Researcher: The target is mRNA interferase: MTSAVDLIRRGDILLIEFGPARRAEADFVRPAVVITNNVANAGADAITVIPLTSNLSSVYAFQLLLPTERTGLNQDSKAQTELIGSVALTRVRQRLGHVPEDLMRELDSRIRLHLAL

The starting antibody Fv, numbered sequentially along each chain, is: VH: EVQLVQSGAEVKKPGSSVKVSCKASGGTLFGYLVSWVRQAPGQGLEWMGGIIQIYNYVNYAQKFQGRVTITADESTSTAYMELSSLRSEDTAVYYCARRPADEDVEDDYEVSWGQGTLVTVSS VL: NFMLTQPHSVSESPGKTVTISCTRSSGSIGDDSVYWYQQRPGSAPTTVIYRNDNRASGVPDRFSGSIDSSSNSASLTISGLKTEDEADYYCQSRDSSKGVDVFGGGTKLTVL

A model of the two together, with the target as the first chain:
Amino acid sequence: MTSAVDLIRRGDILLIEFGPARRAEADFVRPAVVITNNVANAGADAITVIPLTSNLSSVYAFQLLLPTERTGLNQDSKAQTELIGSVALTRVRQRLGHVPEDLMRELDSRIRLHLAL
Amino acid sequence: EVQLVQSGAEVKKPGSSVKVSCKASGGTLFGYLVSWVRQAPGQGLEWMGGIIQIYNYVNYAQKFQGRVTITADESTSTAYMELSSLRSEDTAVYYCARRPADEDVEDDYEVSWGQGTLVTVSS
Amino acid sequence: NFMLTQPHSVSESPGKTVTISCTRSSGSIGDDSVYWYQQRPGSAPTTVIYRNDNRASGVPDRFSGSIDSSSNSASLTISGLKTEDEADYYCQSRDSSKGVDVFGGGTKLTVL
């Protein structure tokens, strides 16, 4: 199996077609941030990601705002850390952007907060 | 509430191209997956491809790869499907359909269909 | 890609119940949402069921959708069958691992 994109790295924002994660929301296509370390990204059939949403009506402490200007996305988004999960590389559709290092450090803090690490 | 209005019927010669439009009124196509589906006379529904304009994402059925081009114009809320190198077996009604690309798109989870566009390919 | 197989035709009397099956050839039926469309002759399809078991706006509650993991299939059930229910019915799912939509072959429902 091969990915639609080459050289996936931590912090990449990819368009991913999610399978069934919740009732009635299977088959959605959403951007997600890769959080798998780059050693794992080089050799695995799956990656760990945090999905993004453009619904900014509430941004919880464990979530992170990702502005269009900083990421290459077409809309301001938030990282939904509570939806962290693994996806097969066959579900990756294209590369959309990248999260800059300072925002990745902030995302790391939000992951630690949510996972009690 | 959203209504998808497609361009009118066309008669084409083999080897030519056709471009069908699909305009949303009472809504938008921007955050939606817009699919193109055709139906040959007496046959079932056949998916041709789809577009999510907000992500610049397009995917085509393998059968049509290289002959079909799907685009969209955000400013006019219009999607387009162009099929090239037309053959008689491309005679069909062509439909657009719109569904949410993700859960954030305004709670409208239903699929909306255009009225269809008859394309007749004859010599 | 997987295929979705429907019976070519079904028939039943007014007032009775009919079930139209939609069997997925590979992978699990539960991996991807199933939609059901009604198409009357000369008309565009309209949505009856979205995401497995949700009725579209204006669809009577005698229409219901379900999935069954053991038979790897989805079903559209129409109770209290009426003559206006006579139409072609299509199931549709998406192979989300490949990003493609898959339609069943369609079922002609005749109400006798």
């Amino acid at each position: 199996m091969t990915s639609a994109v080459d050289l996936i790295r931590r912090g990449d924002i990819l368009l991913i077609e999610f399978g069934p994660a919740r009732r009635a929301e299977a088959d959605f296509v959403r951007p997600a941030v890769v959080i798998t370390n780059n050693v794992a990204n080089a050799g695995a059939d799956a990656i760990t990601v945090i999905p993004l949403t453009s619904n900014l009506s509430s941004v919880y402490a464990f979530q992170l705002l990702l502005p269009t200007e900083r990421t290459g996305l077409n809309q301001d988004s938030k990282a939904q850390t509570e939806l962290i999960g693994s996806v097969a590389l066959t579900r990756v559709r294209q590369r959309l952007g990248h999260v800059p290092e300072d925002l990745m450090r902030e995302l790391d803090s939000r992951i630690r907060l949510h996972l009690a690490l | 509430e959203v209504q998808l209005v497609q361009s009118g019927a066309e008669v084409k010669k083999p080897g030519s191209s056709v471009k069908v439009s699909c305009k949303a009124s009472g809504g938008t196509l921007f955050g939606y997956l817009v699919s193109w589906v055709r139906q040959a006379p007496g046959q079932g529904l056949e998916w041709m491809g789809g577009i999510i304009q907000i992500y610049n994402y397009v995917n085509y059925a393998q059968k049509f790869q290289g002959r079909v081009t799907i685009t969209a114009d955000e400013s006019t809320s219009t999607a387009y499907m162009e099929l090239s190198s037309l053959r008689s077996e491309d005679t069909a009604v062509y439909y657009c359909a719109r569904r949410p690309a993700d859960e954030d798109v305004e709670d409208d989870y239903e699929v909306s269909w255009g009225q269809g566009t008859l394309v007749t390919v004859s010599s | 890609n997987f295929m979705l197989t429907q019976p070519h035709s079904v028939s039943e009397s007014p007032g009775k119940t009919v079930t139209i099956s939609c069997t997925r050839s590979s992978g699990s039926i539960g991996d991807d949402s199933v939609y059901w469309y009604q198409q009357r002759p000369g008309s565009a399809p309209t949505t009856v069921i979205y995401r497995n078991d949700n009725r579209a706006s204006g669809v009577p509650d005698r229409f219901s959708g379900s999935i069954d993991s053991s038979s790897n299939s989805a079903s559209l059930t129409i109770s209290g069958l009426k003559t206006e229910d006579e139409a072609d019915y299509y199931c549709q799912s998406r192979d989300s691992s490949k990003g493609v939509d898959v339609f069943g072959g369609g079922t002609k429902l005749t109400v006798l």

Modeller: All structures and binding outcomes here are computed predictions, not measurements.

Researcher: The first round puts phenylalanine in place of heavy Tyr55, valine in place of heavy Ala101 and lysine in place of light Gly99. Can this variant out-bind the starting design?

Modeller: Heavy Tyr55 rests against target Leu15, Pro31 and Leu96, and its backbone hydrogen-bonds to target Gln94. Heavy Ala101 pairs backbones with target Val29, while light Gly99 grazes target Glu17 and Arg93. The variant is predicted to fall far short. It has no reliable bound structure, and no single mutation can be blamed. The start remains the incumbent.

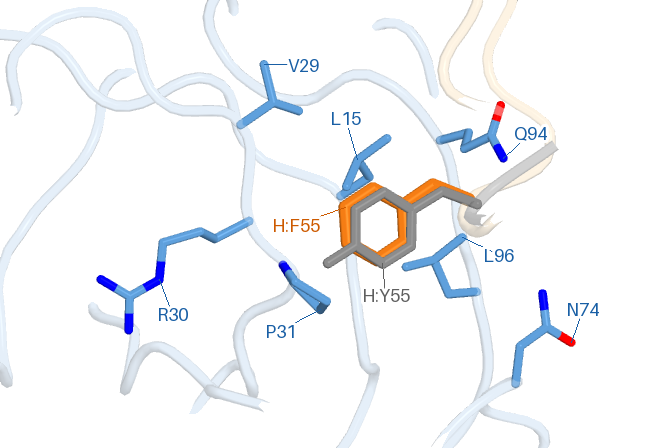
Phenylalanine (orange) in place of heavy Tyr55 (gray), overlaid on the earlier pose near target Leu15, Pro31 and Leu96 (blue). Here and below, any dashes link polar atoms that lie close in one sampled model; some don't hold up in repeat predictions, and the text doesn't count them.

Researcher: Should I prioritize arginine in place of heavy Tyr57?

Modeller: That tyrosine lies against target Leu15, Arg93 and Gln94. Deprioritize the mutation; predicted binding falls sharply. The new contacts are uncertain, but it probably hurts to trade an aromatic ring for a positive charge beside target Arg93.

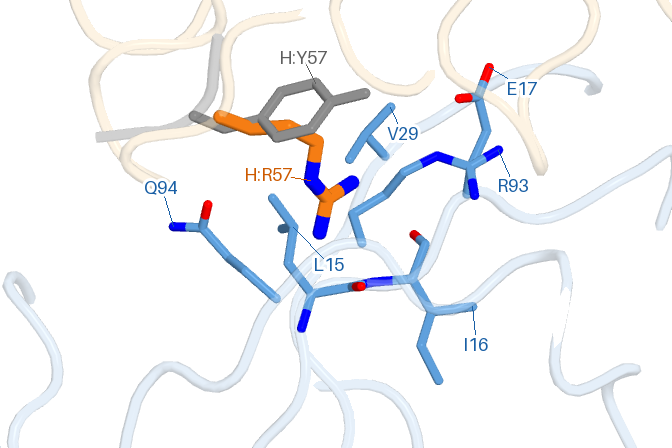
Arginine in place of heavy Tyr57, overlaid near target Leu15, Arg93 and Gln94.

Researcher: Could proline in place of heavy Ala101, asparagine in place of heavy Asp102 and aspartate in place of heavy Glu103 cost some grip?

Modeller: The alanine bonds to target Val29, and heavy Asp102 leans on target Arg30. Heavy Glu103 forms a salt bridge with that arginine and touches target Phe28, close to the like-charged target Glu25. Yes, the predicted grip loosens, leaving no dependable pose. Proline lacks a backbone amide hydrogen and might disturb the pairing, though its effect isn't isolated.

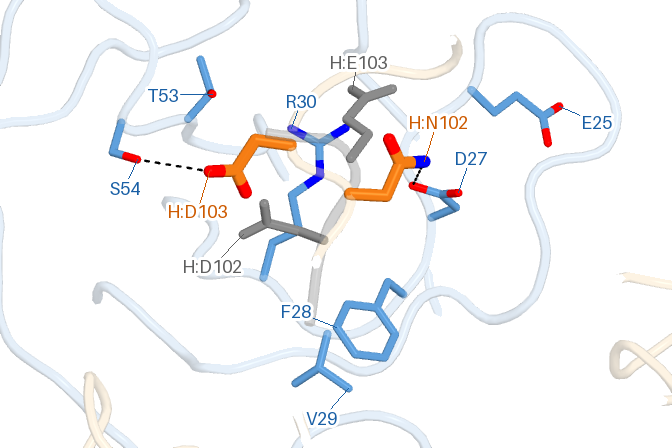
Aspartate in place of heavy Glu103 and asparagine in place of heavy Asp102, with target Phe28 and Arg30.

Researcher: Determine whether binding rises with asparagine in place of heavy Asp102, serine in place of heavy Val105 and aspartate in place of light Ser97.

Modeller: Heavy Asp102 contacts target Arg30, heavy Val105 has no lasting partner, and light Ser97 brushes target Thr90 and Arg93. Predicted binding rises, and this becomes the incumbent. Light Asp97 forms a salt bridge with target Arg91, and heavy Asp104 gains a hydrogen bond to target Ser54. Heavy Asn102 only skims the target, and heavy Ser105 stays free of it. The new charge pair is a plausible cause, but the mutations aren't separated.

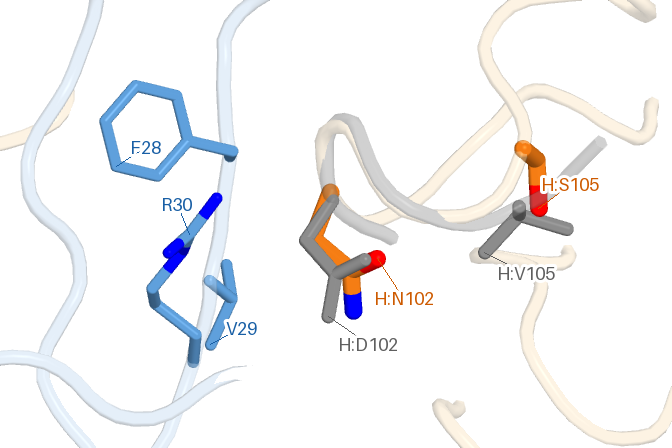
Asparagine in place of heavy Asp102 and serine in place of heavy Val105, with target Phe28, Val29 and Arg30.

Researcher: Can I order glutamine in place of heavy Asn56, tyrosine in place of heavy Asp104 and glutamine in place of light Gly99 without risking binding?

Modeller: Heavy Asn56 lightly touches target Asn74 and Gln94, heavy Asp104 hydrogen-bonds to target Thr53 and Ser54, and the glycine borders target Glu17 and Arg93. No, binding is expected to drop steeply. Without a trustworthy pose, lost aspartate bonds and crowding at the glycine site are both just possibilities.

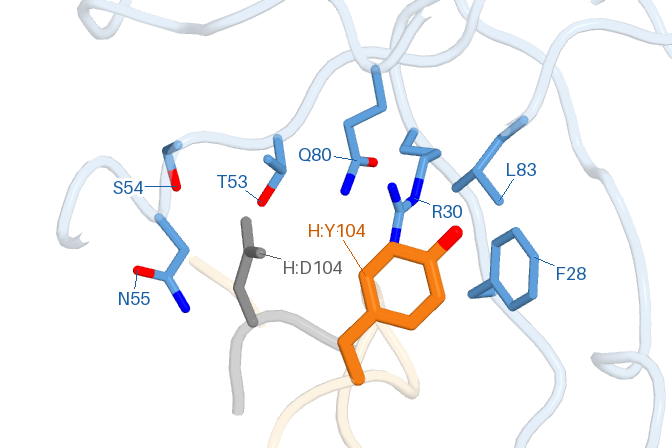
Tyrosine in place of heavy Asp104, overlaid near target Arg30, Thr53 and Ser54.

Researcher: Assess whether phenylalanine in place of heavy Tyr55, threonine in place of heavy Tyr57 and histidine in place of light Asp32 damage binding.

Modeller: Both tyrosines cover the patch around target Leu15, and light Asp32 meets target Pro20. Predicted binding suffers badly, with no clear placement on the target. Threonine may be too short to replace the ring, although the other mutations could contribute.

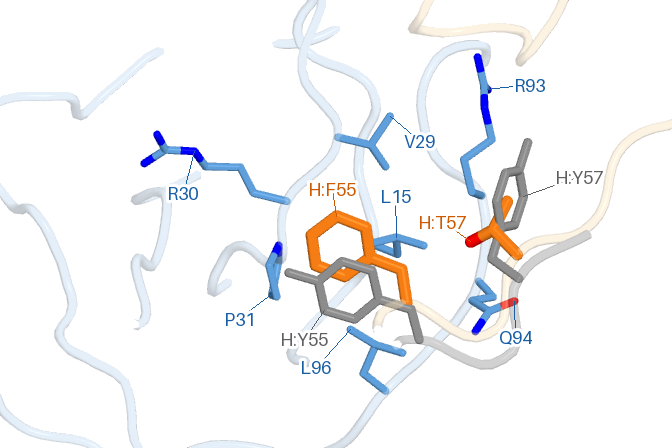
Phenylalanine in place of heavy Tyr55 and threonine in place of heavy Tyr57, overlaid near target Leu15, Pro31 and Arg93.

Researcher: Can lysine in place of light Gly99, alone, beat the incumbent?

Modeller: The glycine just reaches target Glu17 and Arg93. No, the variant falls far short in the prediction. Its contacts are unresolved, but this site may need glycine's small size or backbone freedom.

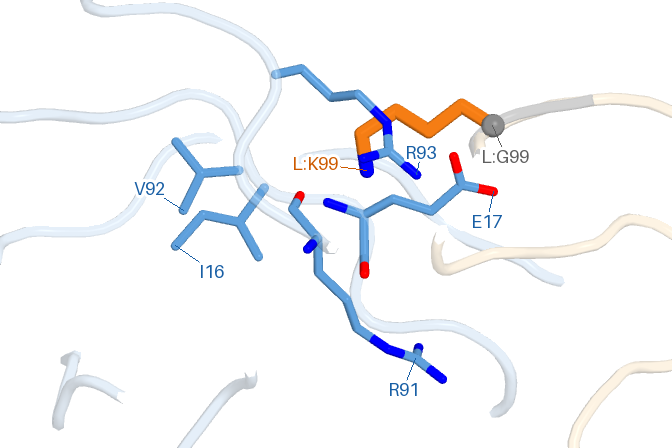
Lysine in place of light Gly99, overlaid near target Glu17 and Arg93.

Researcher: Should I prioritize leucine in place of heavy Ile52, threonine in place of heavy Tyr57 and tryptophan in place of light Gly99?

Modeller: The isoleucine sits on target Val29, the tyrosine on target Leu15, Arg93 and Gln94, and the glycine beside target Glu17. No, computed binding falls a long way, and no firm pose emerges. The tyrosine and glycine have each proved sensitive alone, so this says little about leucine.

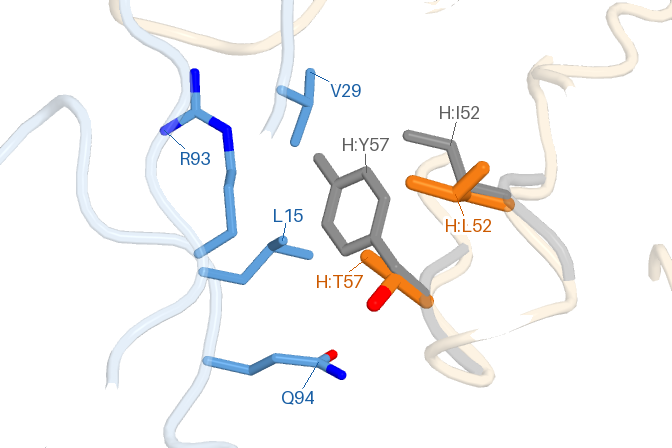
Threonine in place of heavy Tyr57 and leucine in place of heavy Ile52, overlaid near target Leu15 and Val29.

Researcher: Could leucine in place of heavy Tyr57 loosen the grip?

Modeller: The ring still spans target Leu15, Arg93 and Gln94. Yes, the modelled grip loosens greatly. The geometry is uncertain, but hydrophobicity alone seems insufficient; tyrosine's flat shape may matter.

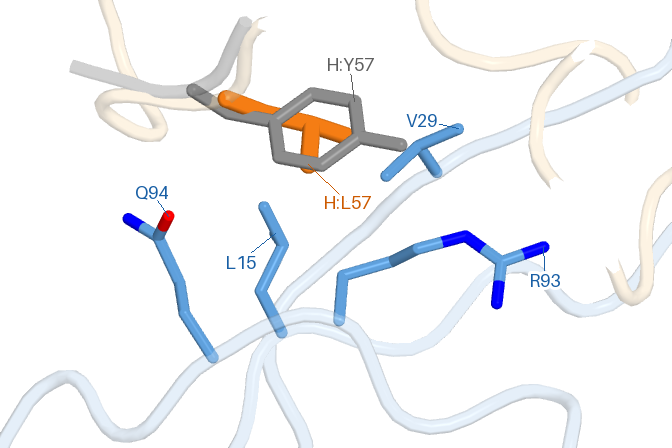
Leucine in place of heavy Tyr57, overlaid near target Leu15, Arg93 and Gln94.

Researcher: Determine whether binding rises with alanine in place of heavy Ile54, tyrosine in place of light Asp32 and phenylalanine in place of light Ser33.

Modeller: Heavy Ile54 touches target Gln75 and bonds through its backbone to target Asn74. Light Asp32 rests on target Pro20, while light Ser33 grazes target Pro20, Ala26 and Asp27. Predicted binding stays about flat, so the incumbent stands.

The alanine keeps only the backbone bond. Light Tyr32 lies against target Glu17 and Arg91 and hydrogen-bonds to target Arg93, and light Phe33 covers target Pro20. Light Arg51 gains a salt bridge to target Asp27, but light Asp97 loses its bridge to target Arg91. Gains and losses may cancel.

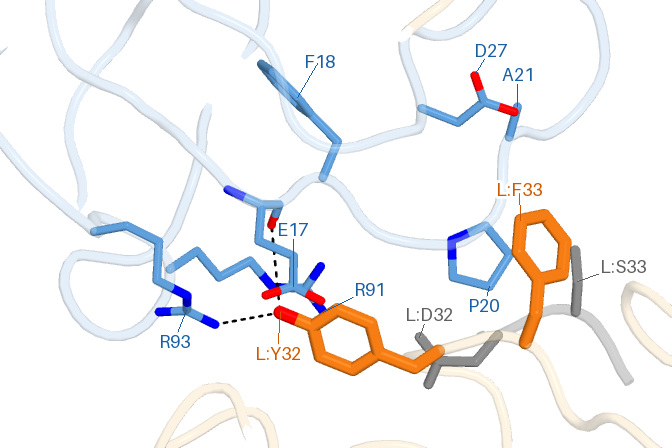
Tyrosine in place of light Asp32 and phenylalanine in place of light Ser33, with target Glu17, Pro20, Arg91 and Arg93.

Researcher: Can I safely order tryptophan in place of heavy Tyr57, phenylalanine in place of light Ser33 and lysine in place of light Arg51?

Modeller: The tyrosine covers target Leu15 and its neighbours, the serine lies near target Pro20, and the arginine contacts target Glu25 and Ala26. No, expect a large drop in binding, with no reliable pose. Tryptophan may be too bulky, but it isn't tested alone.

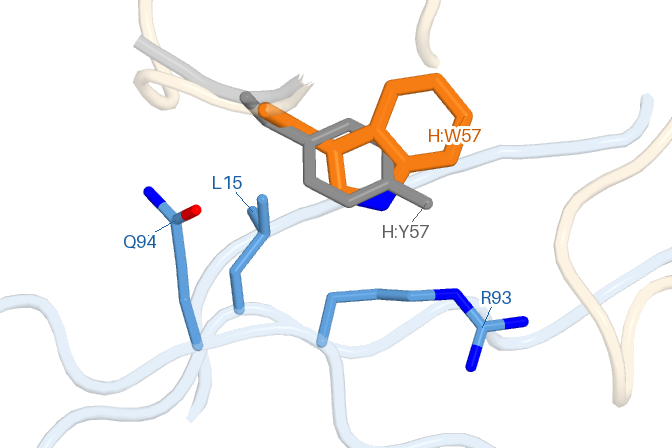
Tryptophan in place of heavy Tyr57, overlaid near target Leu15, Arg93 and Gln94.

Researcher: Assess whether aspartate in place of heavy Glu103, by itself, damages binding.

Modeller: The glutamate forms a salt bridge with target Arg30. The mutation does no damage; predicted binding improves, giving a new incumbent. Heavy Asp103 keeps the bridge and nestles against target Phe28, despite the like charge of target Asp27 nearby. Heavy Asn102 gains a hydrogen bond to the backbone of target Val29, and heavy Asp104 now bridges to target Arg30 and presses on target Thr53. The shorter side chain probably lets the loop seat more snugly.

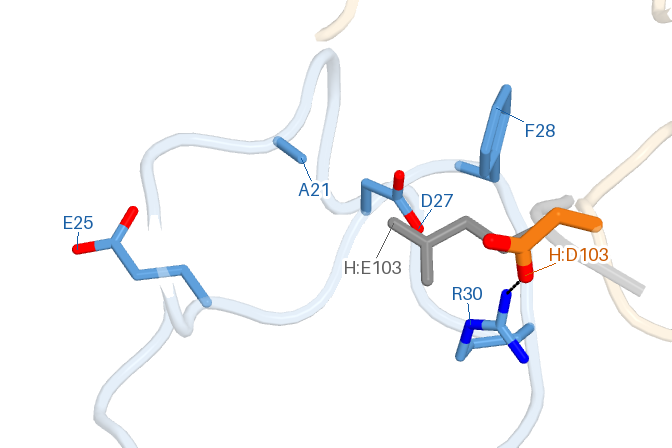
Aspartate in place of heavy Glu103, with target Asp27, Phe28 and Arg30.

Researcher: Can a variant with proline in place of heavy Ala101, aspartate in place of heavy Asn102 and glutamate in place of heavy Asp107 out-bind the incumbent?

Modeller: The alanine and asparagine both bond to the backbone of target Val29, and the asparagine also touches target Phe28 and Arg30. Heavy Asp107 has no persistent contact. No, predicted binding falls far short. The pose is unsettled, but disrupted bonding along that target strand is a reasonable guess.

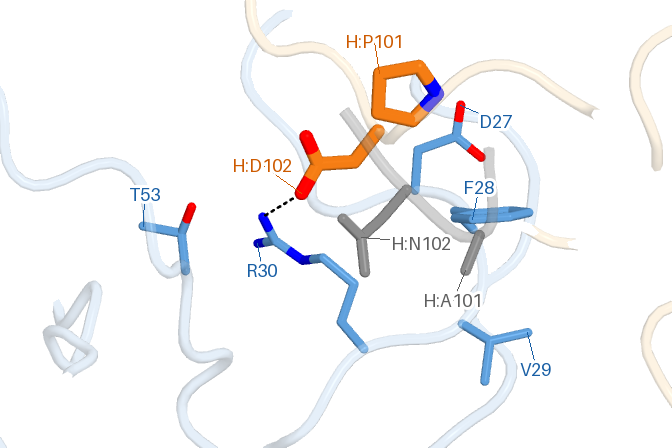
Aspartate in place of heavy Asn102 and proline in place of heavy Ala101, with target Phe28, Val29 and Arg30.

Researcher: Should I prioritize asparagine in place of light Ser33?

Modeller: The serine now only brushes target Pro20. Yes, predicted binding rises, and the mutation joins the incumbent. Light Asn33 skims target Pro20 and Ala24 through Asp27, while heavy Arg99 gains a salt bridge with target Asp27. The benefit may be indirect, since the asparagine's faint contacts hardly explain it.

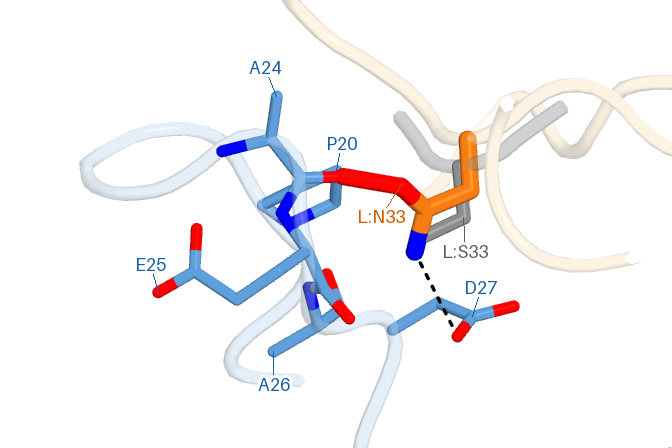
Asparagine in place of light Ser33, with target Pro20 and Ala24 through Asp27.

Researcher: Could aspartate in place of light Gly30 cost any grip?

Modeller: This glycine scarcely reaches target Pro20. No, the modelled grip stays much as before, and the incumbent is kept. The aspartate finds no regular partner, which probably explains the tie.

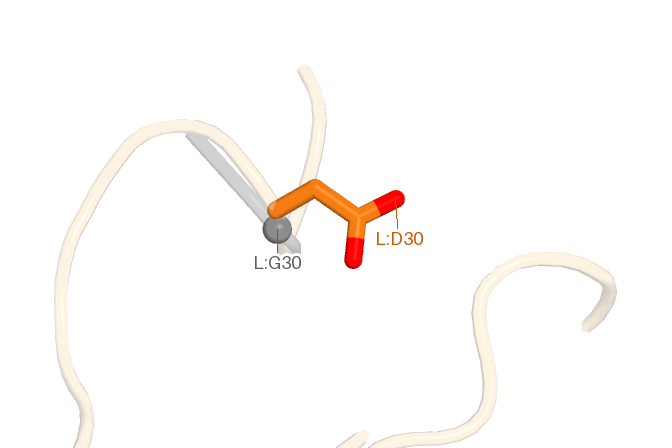
Aspartate in place of light Gly30, with no target residue close enough to draw.

Researcher: Determine whether binding rises with histidine in place of light Gly99.

Modeller: The glycine sits at the edge of target Glu17 and Arg93. No, computed binding falls sharply, without a credible pose. Histidine and lysine each hurt alone, suggesting a limit on space or backbone shape.

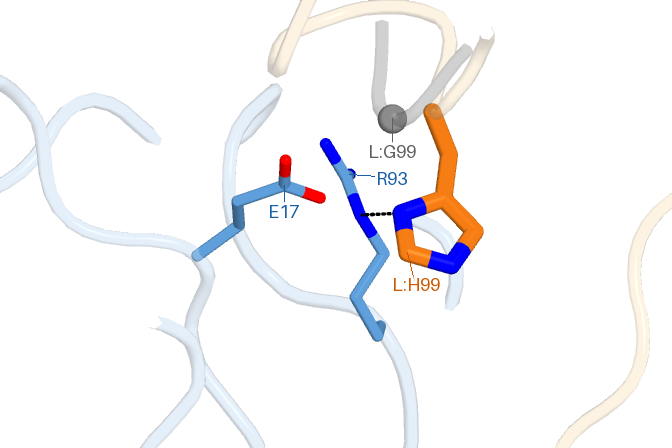
Histidine in place of light Gly99, with target Glu17 and Arg93.

Researcher: Can I order leucine in place of light Gly30 without worrying about binding?

Modeller: The glycine has only its glancing contact with target Pro20. Yes, binding is expected to hold steady, though the incumbent stays. Leucine makes no lasting contact. Heavy Arg99 and light Asn33 add contacts with target Asp27, apparently to little effect.

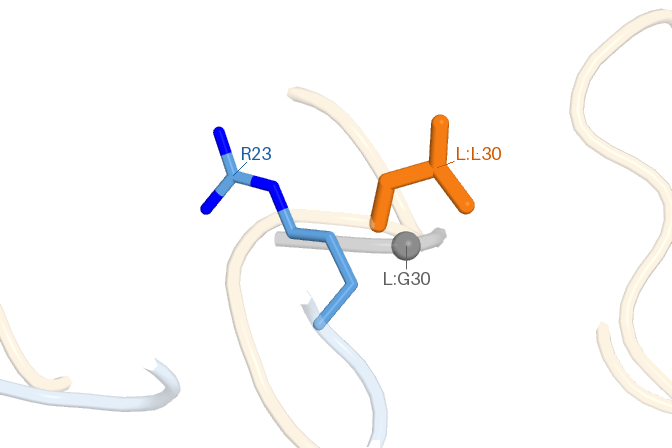
Leucine in place of light Gly30, with target Arg23.

Researcher: Which design is best overall?

Modeller: The one carrying heavy Asn102, Asp103 and Ser105 with light Asn33 and Asp97. It has a confidently modelled interface and is predicted to bind far better than the start: VH: EVQLVQSGAEVKKPGSSVKVSCKASGGTLFGYLVSWVRQAPGQGLEWMGGIIQIYNYVNYAQKFQGRVTITADESTSTAYMELSSLRSEDTAVYYCARRPANDDSEDDYEVSWGQGTLVTVSS VL: NFMLTQPHSVSESPGKTVTISCTRSSGSIGDDNVYWYQQRPGSAPTTVIYRNDNRASGVPDRFSGSIDSSSNSASLTISGLKTEDEADYYCQSRDSDKGVDVFGGGTKLTVL

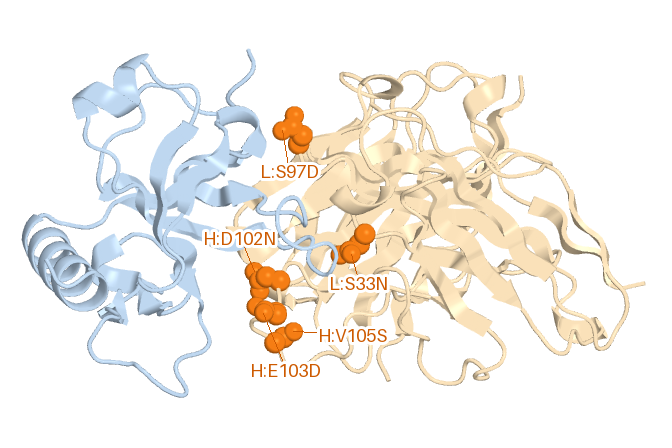
The final complex, with the target pale blue, the binder pale orange and side chains that differ from the start as orange spheres.

Researcher: What does this target want from a binder?

Modeller: The predictions favor tyrosines at heavy 55 and 57 over the patch around target Leu15. They favor heavy Ala101 and Asn102 bonding to the backbone of target Val29, followed by short acidic side chains at heavy 103 and 104 around target Arg30, the latter also bonding to target Thr53 and Ser54. Complementary charges complete the interface: heavy Arg99 with target Asp27, light Arg94 with target Glu17, and light Asp97 with target Arg91. Asparagine is preferred to serine at light 33.

Avoid replacing heavy Tyr57 or light Gly99, however slight the glycine's contacts look. Be wary of proline at heavy 101 and tyrosine at heavy 104, though that evidence comes only from combined mutations. Light 30 tolerates aspartate or leucine, with no predicted gain.